Client: The target is a SHOCT domain-containing protein from Actinoplanes.

Target sequence: MGLFSGRAAGTDEGRARAERARGKAAQAGVDVRGALAVGHMLDAGASVYLLIFPDRLELVSTGQIGLRTGAGRSTIPLDQVGGVSARDGLLRGILMIDVGGTTVEFTTHRAAAEHLRALIAERLGKPAPSADLLRNLEELHRAGVLSDEEYRAKRAGLL

Starting nanobody: QVQLQESGGGLVQAGGSLRLSCAASGSISSFKYMGWYRQAPGKEREFVAGILTNGGTGYADSVKGRFTISRDNAKNTVYLQMNSLKPEDTAVYYCAVSNVLYGDNGPFFVSLKKYWGQGTQVTVSS

Computed backbone of the complex, before any changes:
Amino acid sequence: MGLFSGRAAGTDEGRARAERARGKAAQAGVDVRGALAVGHMLDAGASVYLLIFPDRLELVSTGQIGLRTGAGRSTIPLDQVGGVSARDGLLRGILMIDVGGTTVEFTTHRAAAEHLRALIAERLGKPAPSADLLRNLEELHRAGVLSDEEYRAKRAGLL
Amino acid sequence: QVQLQESGGGLVQAGGSLRLSCAASGSISSFKYMGWYRQAPGKEREFVAGILTNGGTGYADSVKGRFTISRDNAKNTVYLQMNSLKPEDTAVYYCAVSNVLYGDNGPFFVSLKKYWGQGTQVTVSS
């Protein structure tokens, strides 16, 4: 009982923290539509969001950091990602993403870091989903043809 | 390996000046960003100034007009000229280097792995 509950709570905790990060990102004006998961960290006072999409990652800064502006976005196609790993500290985890010789170090709660790592690793092993089929499914959902549950189920089958 | 060696810290009277230097060595050909950060007692580390290989610079509002960042690309060295120092500038100053990614608004270096120096103490007395 407790062993499985503790393990499930750890997995559920990572997902729950990613959902809170999604809410924070949306509240800060970041477009999170279509993201499978969202991460949040602070880097020297600036909020940085990691958005995981089926075919790409986006890093979005909404703070005072940046030589030209306080905000910015970098898009990283998954085919340019060389690998993903996570390292645990006491309460924090460091998600490491290799992008063409550059390393992203995304420091957040260790449960969230592991959740995000696993999702990115899963996507790295999959072909890019059909953009046309996903767009058509979104249009059906927006038009009210599909319920939220139907949309999620059908979208999962395409990913 | 990457090594960073800071120098130039010390004790100075308010209104005075200091010049910090940070020399980077090792496998550094990809480091397009160099920056200075500081950490005062009881506070989190904060950005002070940054500079790109192409000469682009940025400054925290609290130091604009008083601090000037520069770099010598041939020596892989970044400098921070600190003028009109105030007691509030008292902190351990750290240099950092990293690569960049490119985003919609130019170079993106936030959340990228950085290599840090050990820090140099700057103390500004009244």

Consultant: Every structure and outcome we discuss is a prediction, and none comes from measurement.

Client: The first mutant is L101I/D104E/N105T/F108L, all in CDR3. On the target, Val99 and Thr102 meet our Leu101, Arg73 salt-bridges our Asp104, and Leu59, Ser61, Gly72 and Ser74 surround our Phe108. Our Asn105 makes little contact. Is predicted binding better or worse?

Consultant: Far worse, so the starting design remains the parent. No reliable pose emerges. These conservative replacements may disturb a close fit, but their effects can't be separated.

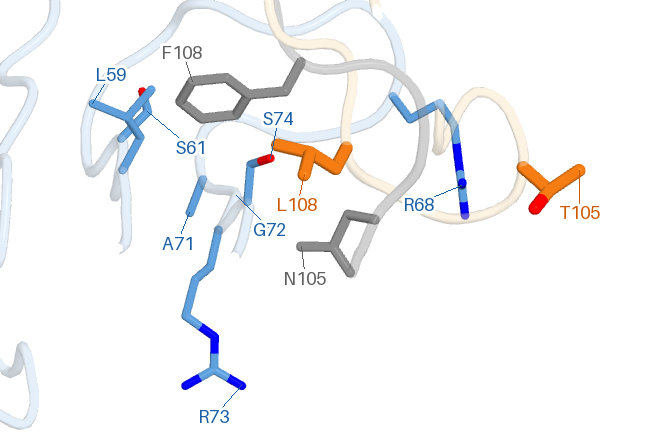
F108L and N105T on the parent's pose, with old side chains gray, new ones orange and target residues, including Leu59, Ser61 and Arg68, blue. Each close-up shows one of several predicted models, with close polar atoms joined by dashes; the text goes by what most predictions agree on, which may be fewer bonds.

Client: In T57I/G58T/N105Q/K113D, the first three positions only graze the target, while our Lys113 pairs backbones with target Thr103 and lies against target Glu105. What does this do to binding?

Consultant: It is predicted to weaken it greatly, leaving no dependable pose. An aspartate beside the target's Glu105 could cause charge repulsion.

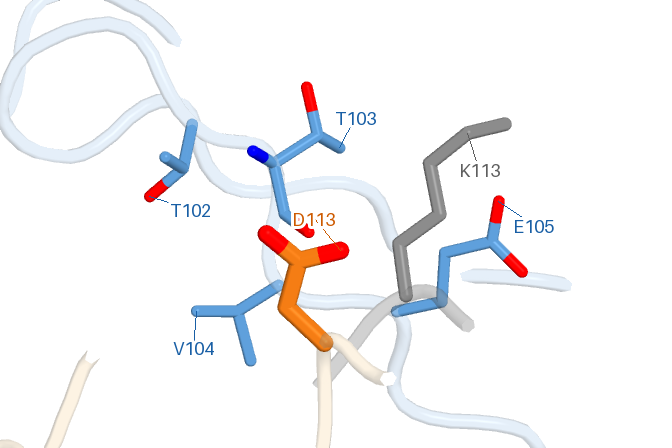
K113D beside target Thr102, Thr103, Val104 and Glu105.

Client: F108Y/F109L changes two CDR3 rings, the first by target Leu59 and Ser61, the second on target Leu67. Does it improve recognition?

Consultant: No, predicted recognition worsens sharply, and the binder can't be placed with confidence. Burying tyrosine's hydroxyl may be costly, and leucine may cover the target's Leu67 less well.

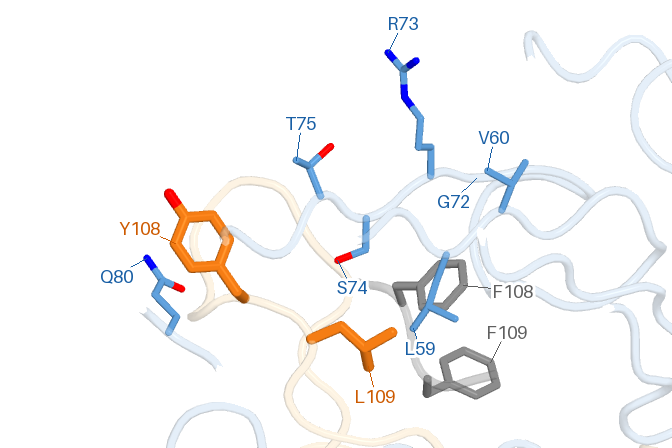
F108Y/F109L on the parent's pose, with target Leu59, Arg73 and Ser74.

Client: Take G56Q/D104H/N105Y/L112Y. Our Gly56 and Asn105 are peripheral, Asp104 pairs with target Arg73, and Leu112 rests on target Thr102 and Val104. Better, worse or a tie?

Consultant: Worse by a wide predicted margin, with no trustworthy pose. Histidine gives up the negative charge facing the arginine, and tyrosine may be too bulky at 112.

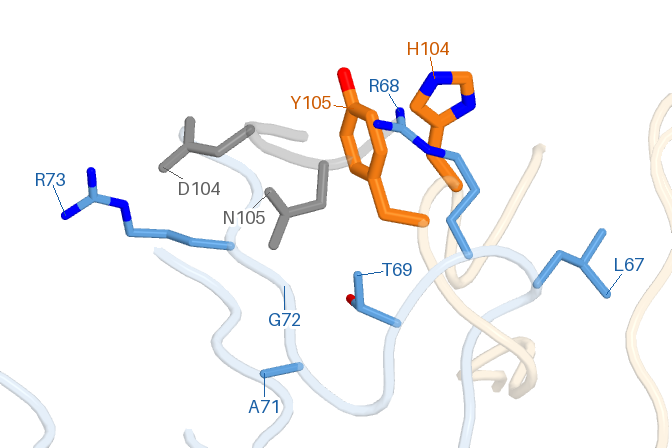
N105Y and D104H on the parent's pose, with target Arg68, Thr69 and Arg73.

Client: In K32D/V110F, CDR1's Lys32 has no steady contact, while CDR3's Val110 touches target Asp43, Val48 and Ile65. Tell me whether it binds better or worse than the parent.

Consultant: Better, as modelled, and it becomes the parent. Phe110 keeps target Asp43 and Val48 and trades Ile65 for Ala46 and Ser61. Packing against target Arg73 passes from our Asp104 to Phe108, though the salt bridge stays. The larger ring probably fills the space more fully, but Asp32 could contribute despite having no steady contact.

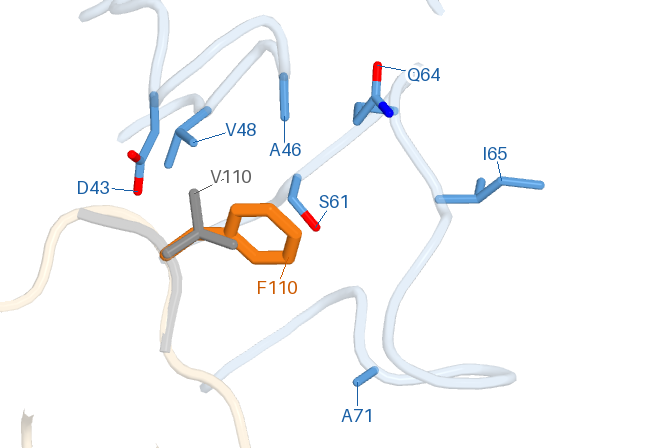
V110F among target Asp43, Ala46, Val48 and Ser61.

Client: G106P/F109I replaces our Gly106, which has no stable partner, and Phe109, which lies on target Leu67. What happens to binding?

Consultant: Predicted binding weakens greatly. Pro106 meets target Ala71 and Ile109 makes a backbone hydrogen bond to target Arg68, but the binder shifts and its Leu101 leaves target Val99 and Thr102. A stiffer loop or the missing ring could be responsible.

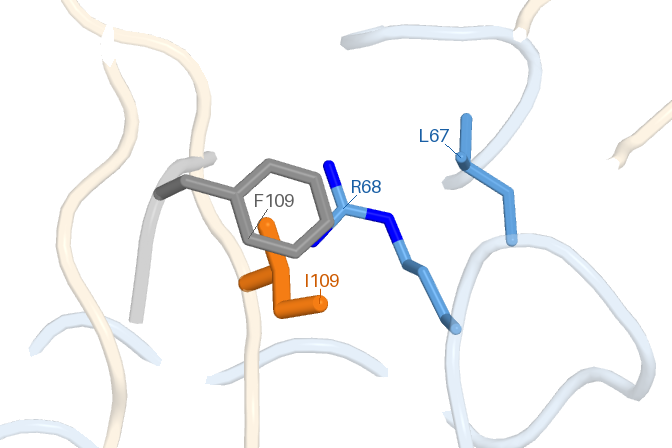
F109I beside target Leu67 and Arg68.

Client: Consider D104P/F109Y/S111N/L112M. Our Asp104, Phe109 and Leu112 meet target Arg73, Leu67 and Val104, respectively. Our Ser111 touches target Met41 and makes backbone hydrogen bonds with target Asp43 and Glu105. Is recognition improved?

Consultant: No, it is predicted to be much poorer, without a credible pose. Proline has neither a charge nor a backbone NH, so the link to target Arg73 probably suffers. Asparagine may also crowd position 111.

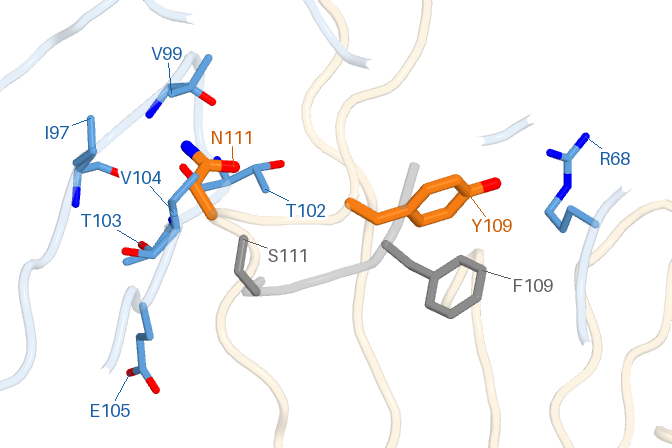
S111N and F109Y on the parent's pose, with target Arg68, Val104 and Glu105.

Client: In N105G/F109W, our Asn105 skims target Thr69 and Ala71, and Phe109 sits on target Leu67. Would you tag it better, worse or tie?

Consultant: Better in the prediction, so both replacements carry forward. Trp109 spans target Leu67 and Ala44. Our framework Phe47 takes over from Tyr37 against that alanine, and our Leu52 and Phe108 gain target Leu67 and Ala71, respectively. The broad indole plausibly bridges two target loops, while glycine may ease the turn in CDR3.

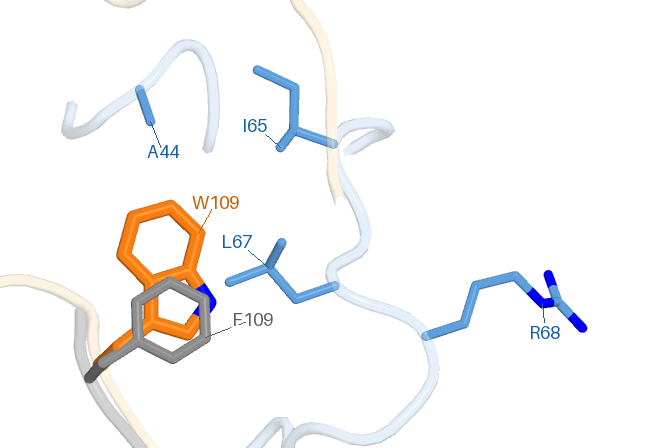
F109W with target Ala44, Ile65, Leu67 and Arg68.

Client: I51A/L101Y alters CDR2's Ile51, only just reaching target Leu67, and our Leu101, nestled against target Ile76, Val99 and Thr102. Does it leave binding better or worse?

Consultant: Far worse, by prediction, and the pose is uncertain. Tyrosine may not fit that largely nonpolar patch, and alanine could loosen the nanobody's own core.

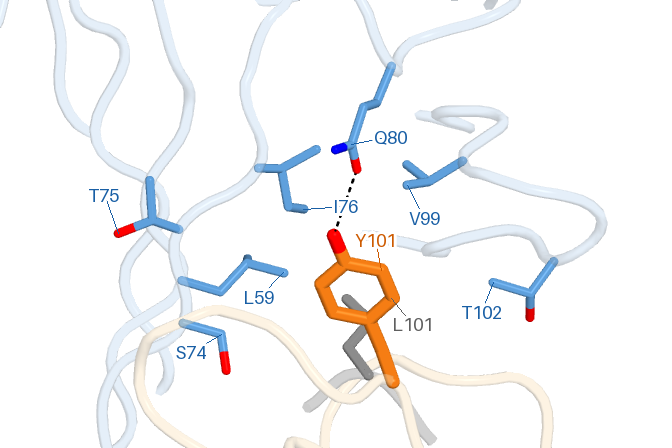
L101Y near target Ile76, Val99 and Thr102.

Client: Our Asn99 hydrogen-bonds to target Thr102, and our Tyr102 has a backbone hydrogen bond to target Ser74. What does N99Y/Y102F do to binding?

Consultant: Computed binding falls steeply, with no settled pose. A backbone bond shouldn't need tyrosine's hydroxyl, so swapping the small polar asparagine for a large ring seems the likelier cause.

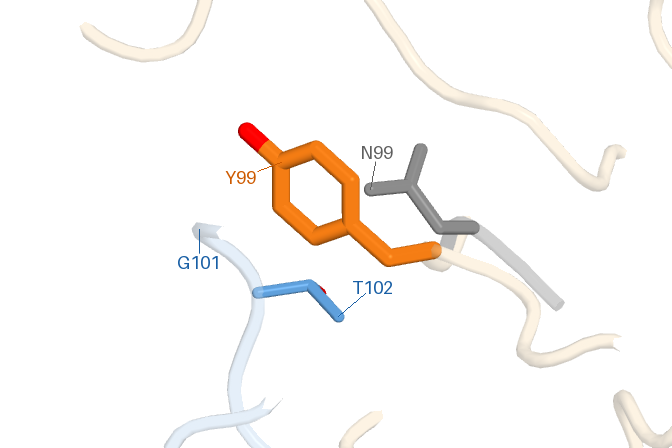
N99Y beside target Gly101 and Thr102.

Client: L52I/S111T changes CDR2's Leu52, on target Leu67, and our Ser111, held by target Met41, Asp43 and Glu105. Does it confer better recognition?

Consultant: No, modelled recognition drops heavily. Thr111 gains a hydrogen bond to target Asp43 but loses Met41 and the backbone pairing with Glu105. The binder moves, and its Leu101 loses target Val99 and Thr102. Threonine's extra methyl may disrupt the strand pairing, though Ile52 also loosens its hold on target Leu67.

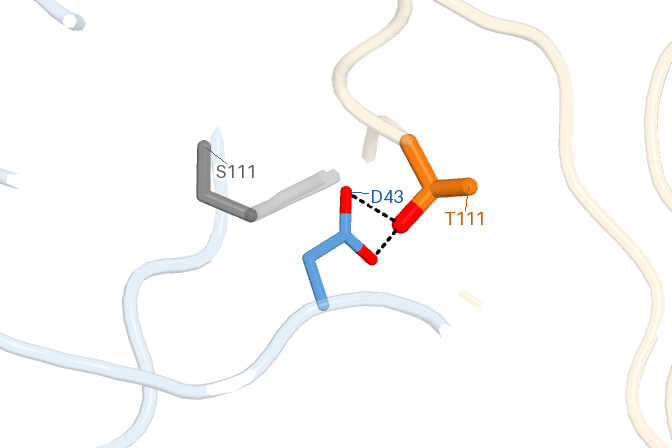
S111T beside target Asp43, with the parent laid onto the mutant's pose.

Client: For Y102W/P107L, our Tyr102 has its backbone bond to target Ser74, while Pro107 touches target Gly70 and pairs backbones with Ala71. Better, worse or tie?

Consultant: Much worse, as predicted. Both backbone bonds vanish as the binder repositions, despite a new salt bridge from framework Glu44 to target Arg92. Proline may have been holding CDR3 in shape.

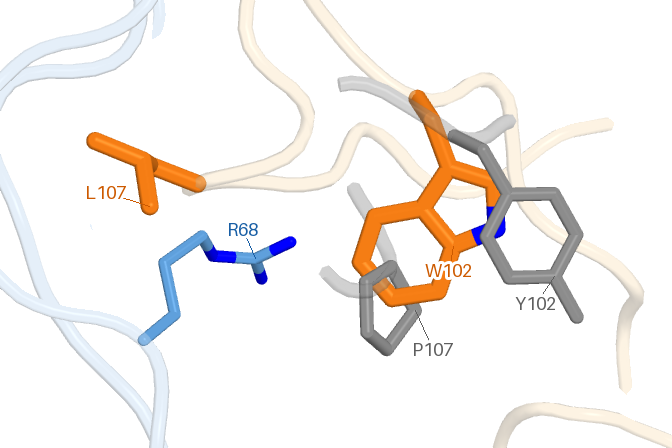
P107L and Y102W with target Arg68, the parent laid onto the mutant's pose.

Client: Now I51V/L101Y/F110L/L112F. Our Ile51 hardly touches the target, Leu101 and Leu112 both meet target Thr102, and Phe110 covers target Asp43, Ala46, Val48 and Ser61. Is binding better or worse than the parent's?

Consultant: It is expected to be far worse, with no reliable placement. Both mutants carrying Tyr101 fare badly, which casts suspicion on it without isolating it. A ring at 112 may add crowding.

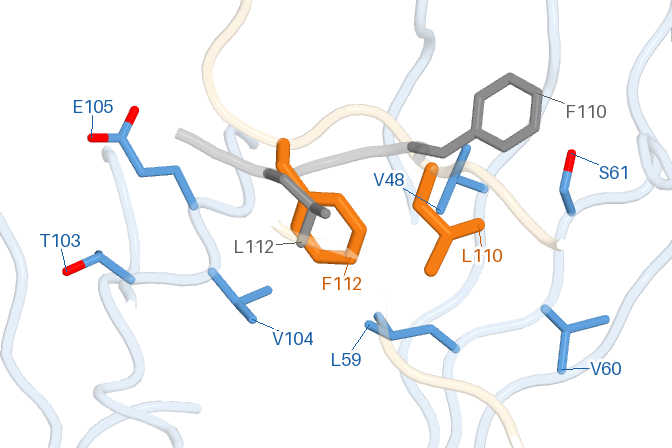
F110L and L112F with target Val48, Ser61 and Val104.

Client: In G103E/F108Y/W109S/K114N, our Gly103 brushes target Arg73, Phe108 sits by target Leu59, Trp109 spans target Ala44 and Leu67, and Lys114 salt-bridges target Asp43. How does binding respond?

Consultant: It weakens severely in the prediction, and no pose is convincing. Removing both the indole and lysine's charge probably costs packing and electrostatic attraction together.

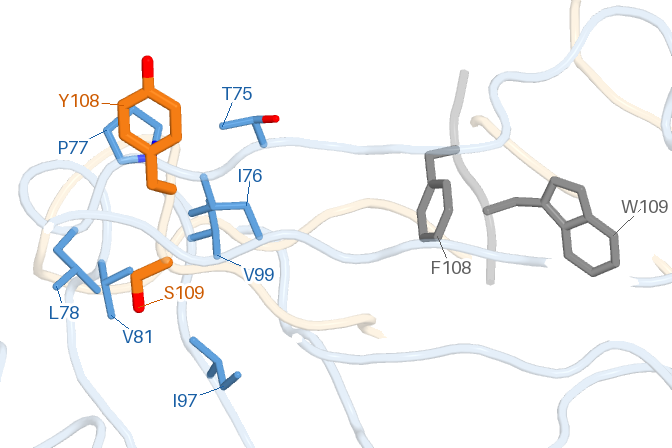
F108Y and W109S on the parent's pose, with target Thr75, Ile76 and Val99.

Client: G106S/F108I replaces our Gly106, faintly touching target Thr69 and Ala71, and Phe108, which contacts target Leu59, Ser61 and Ala71 through Ser74. Does recognition improve?

Consultant: No, computed recognition is far poorer. Ser106 gains a backbone bond to target Ser74, and Ile108 reaches target Ile76 but loses Ser61 and Ala71 through Arg73. Our Trp109 and Phe110 also shed contacts. A branched side chain may be a poor substitute for the flat ring.

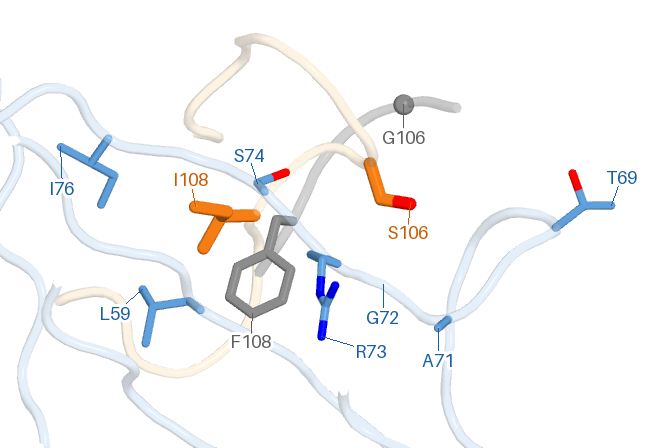
F108I and G106S with target Leu59, Ala71, Ser74 and Ile76.

Client: Take G56P/Y59W/Y102P/L112V. CDR2's Gly56 and Tyr59 graze the target around Leu67 and Ile65. Our Tyr102 has its backbone bond to target Ser74, and Leu112 rests on target Thr102 and Val104. Which tag fits: better, worse or tie?

Consultant: Better, by prediction, and this becomes the parent. Pro102 keeps the backbone bond, while Pro56, Trp59 and Val112 touch only lightly. Our Phe47 gains target Leu67 as our Tyr33 and Leu52 lose it. The contacts don't explain the gain, though the prolines might preorganize their loops.

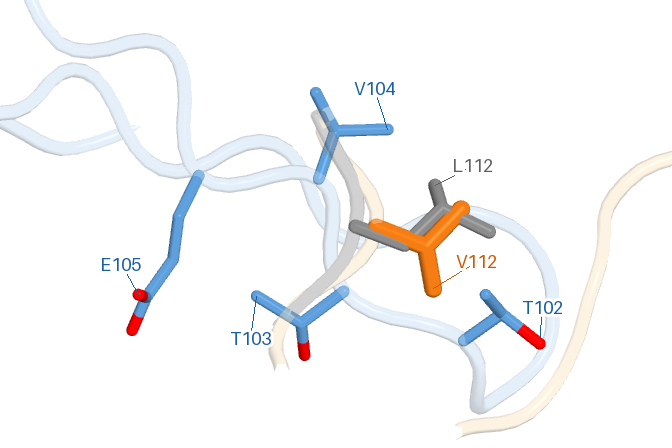
L112V beside target Thr102, Thr103, Val104 and Glu105.

Client: In P102S/G103V/D104H/F108L, our Pro102, Gly103 and Asp104 run along target Arg73 and Ser74, and Phe108 touches those two plus Leu59, Ser61 and Gly72. Does binding come out better or worse?

Consultant: Far worse, as modelled. The pose slides, His104 pairs backbones with target Thr75 instead of Arg73, and the salt bridge disappears. Ser102 has no steady contact, Val103 meets target Ser74, and Leu108 keeps only target Leu59 and Ser74. The loop appears to slip out of register.

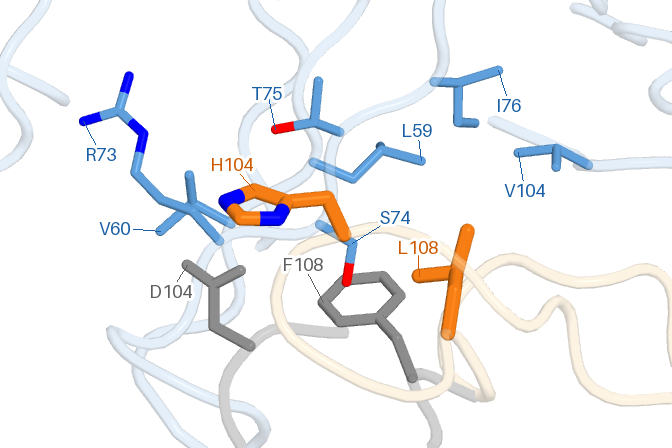
F108L and D104H with target Leu59, Arg73, Ser74 and Thr75.

Client: Our Pro56 skims target Thr69, and Phe110 covers target Asp43, Ala46, Val48 and Ser61. What does P56D/F110L do to binding?

Consultant: Nothing notable; predicted binding holds about steady, and the parent stays. Asp56 settles against target Thr69, while Leu110 keeps target Asp43 and Val48. Leucine may be hydrophobic and large enough here, or Asp56 may offset a loss.

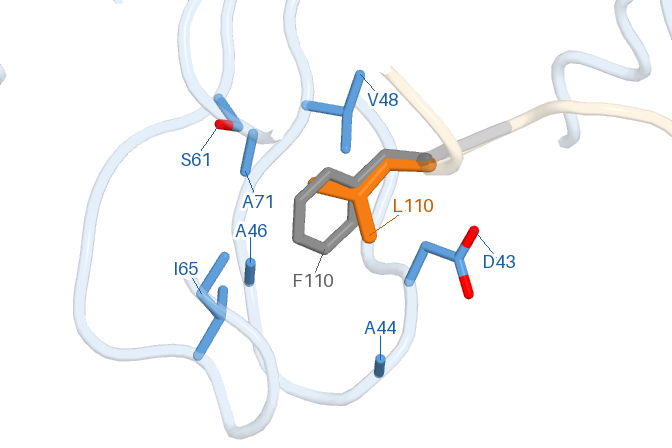
F110L among target Asp43, Ala46, Val48 and Ser61.

Client: Which design is best overall?

Consultant: The one carrying K32D/G56P/Y59W/Y102P/N105G/F109W/V110F/L112V. It is predicted to bind far better than the start, with a confidently modelled interface.

Final sequence: QVQLQESGGGLVQAGGSLRLSCAASGSISSFDYMGWYRQAPGKEREFVAGILTNGPTGWADSVKGRFTISRDNAKNTVYLQMNSLKPEDTAVYYCAVSNVLPGDGGPFWFSVKKYWGQGTQVTVSS

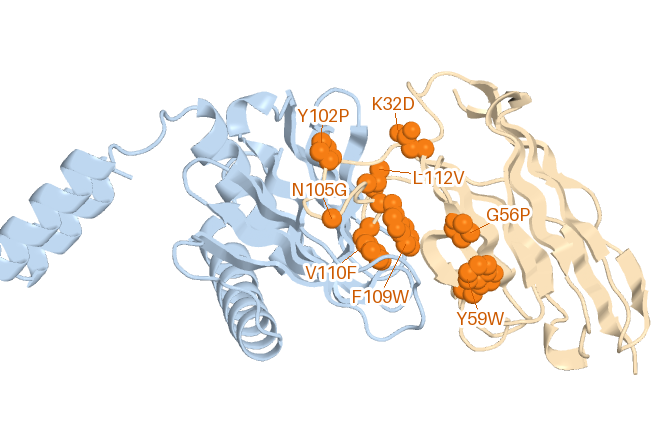
The final complex, with the target pale blue, the binder pale orange and side chains that differ from the start as orange spheres.

Client: What does this target want from a binder?

Consultant: The predictions favor an interface carried by CDR3, with three hydrophobic side chains in a row: Phe108 against target Leu59 and Ser61, Trp109 across target Ala44 and Leu67 alongside framework Phe47, and phenylalanine, or possibly leucine, at 110 against target Val48.

Around them, they favor leucine at 101 by target Val99, a small polar asparagine at 99 for target Thr102, and complementary charges, with Asp104 facing target Arg73 and Lys114 facing target Asp43. Our Ser111 and Lys113 pair backbones with the target strand at Glu105 and Thr103. Proline at 102, glycine at 105 and valine at 112 fit, although none is tested alone.

They disfavor mutants that replace Phe108 or Asp104, shrink 109, enlarge Ser111, make 113 acidic, or put rings at 99, 101 or 112. Each of those replacements comes with others, so these cautions remain inferences.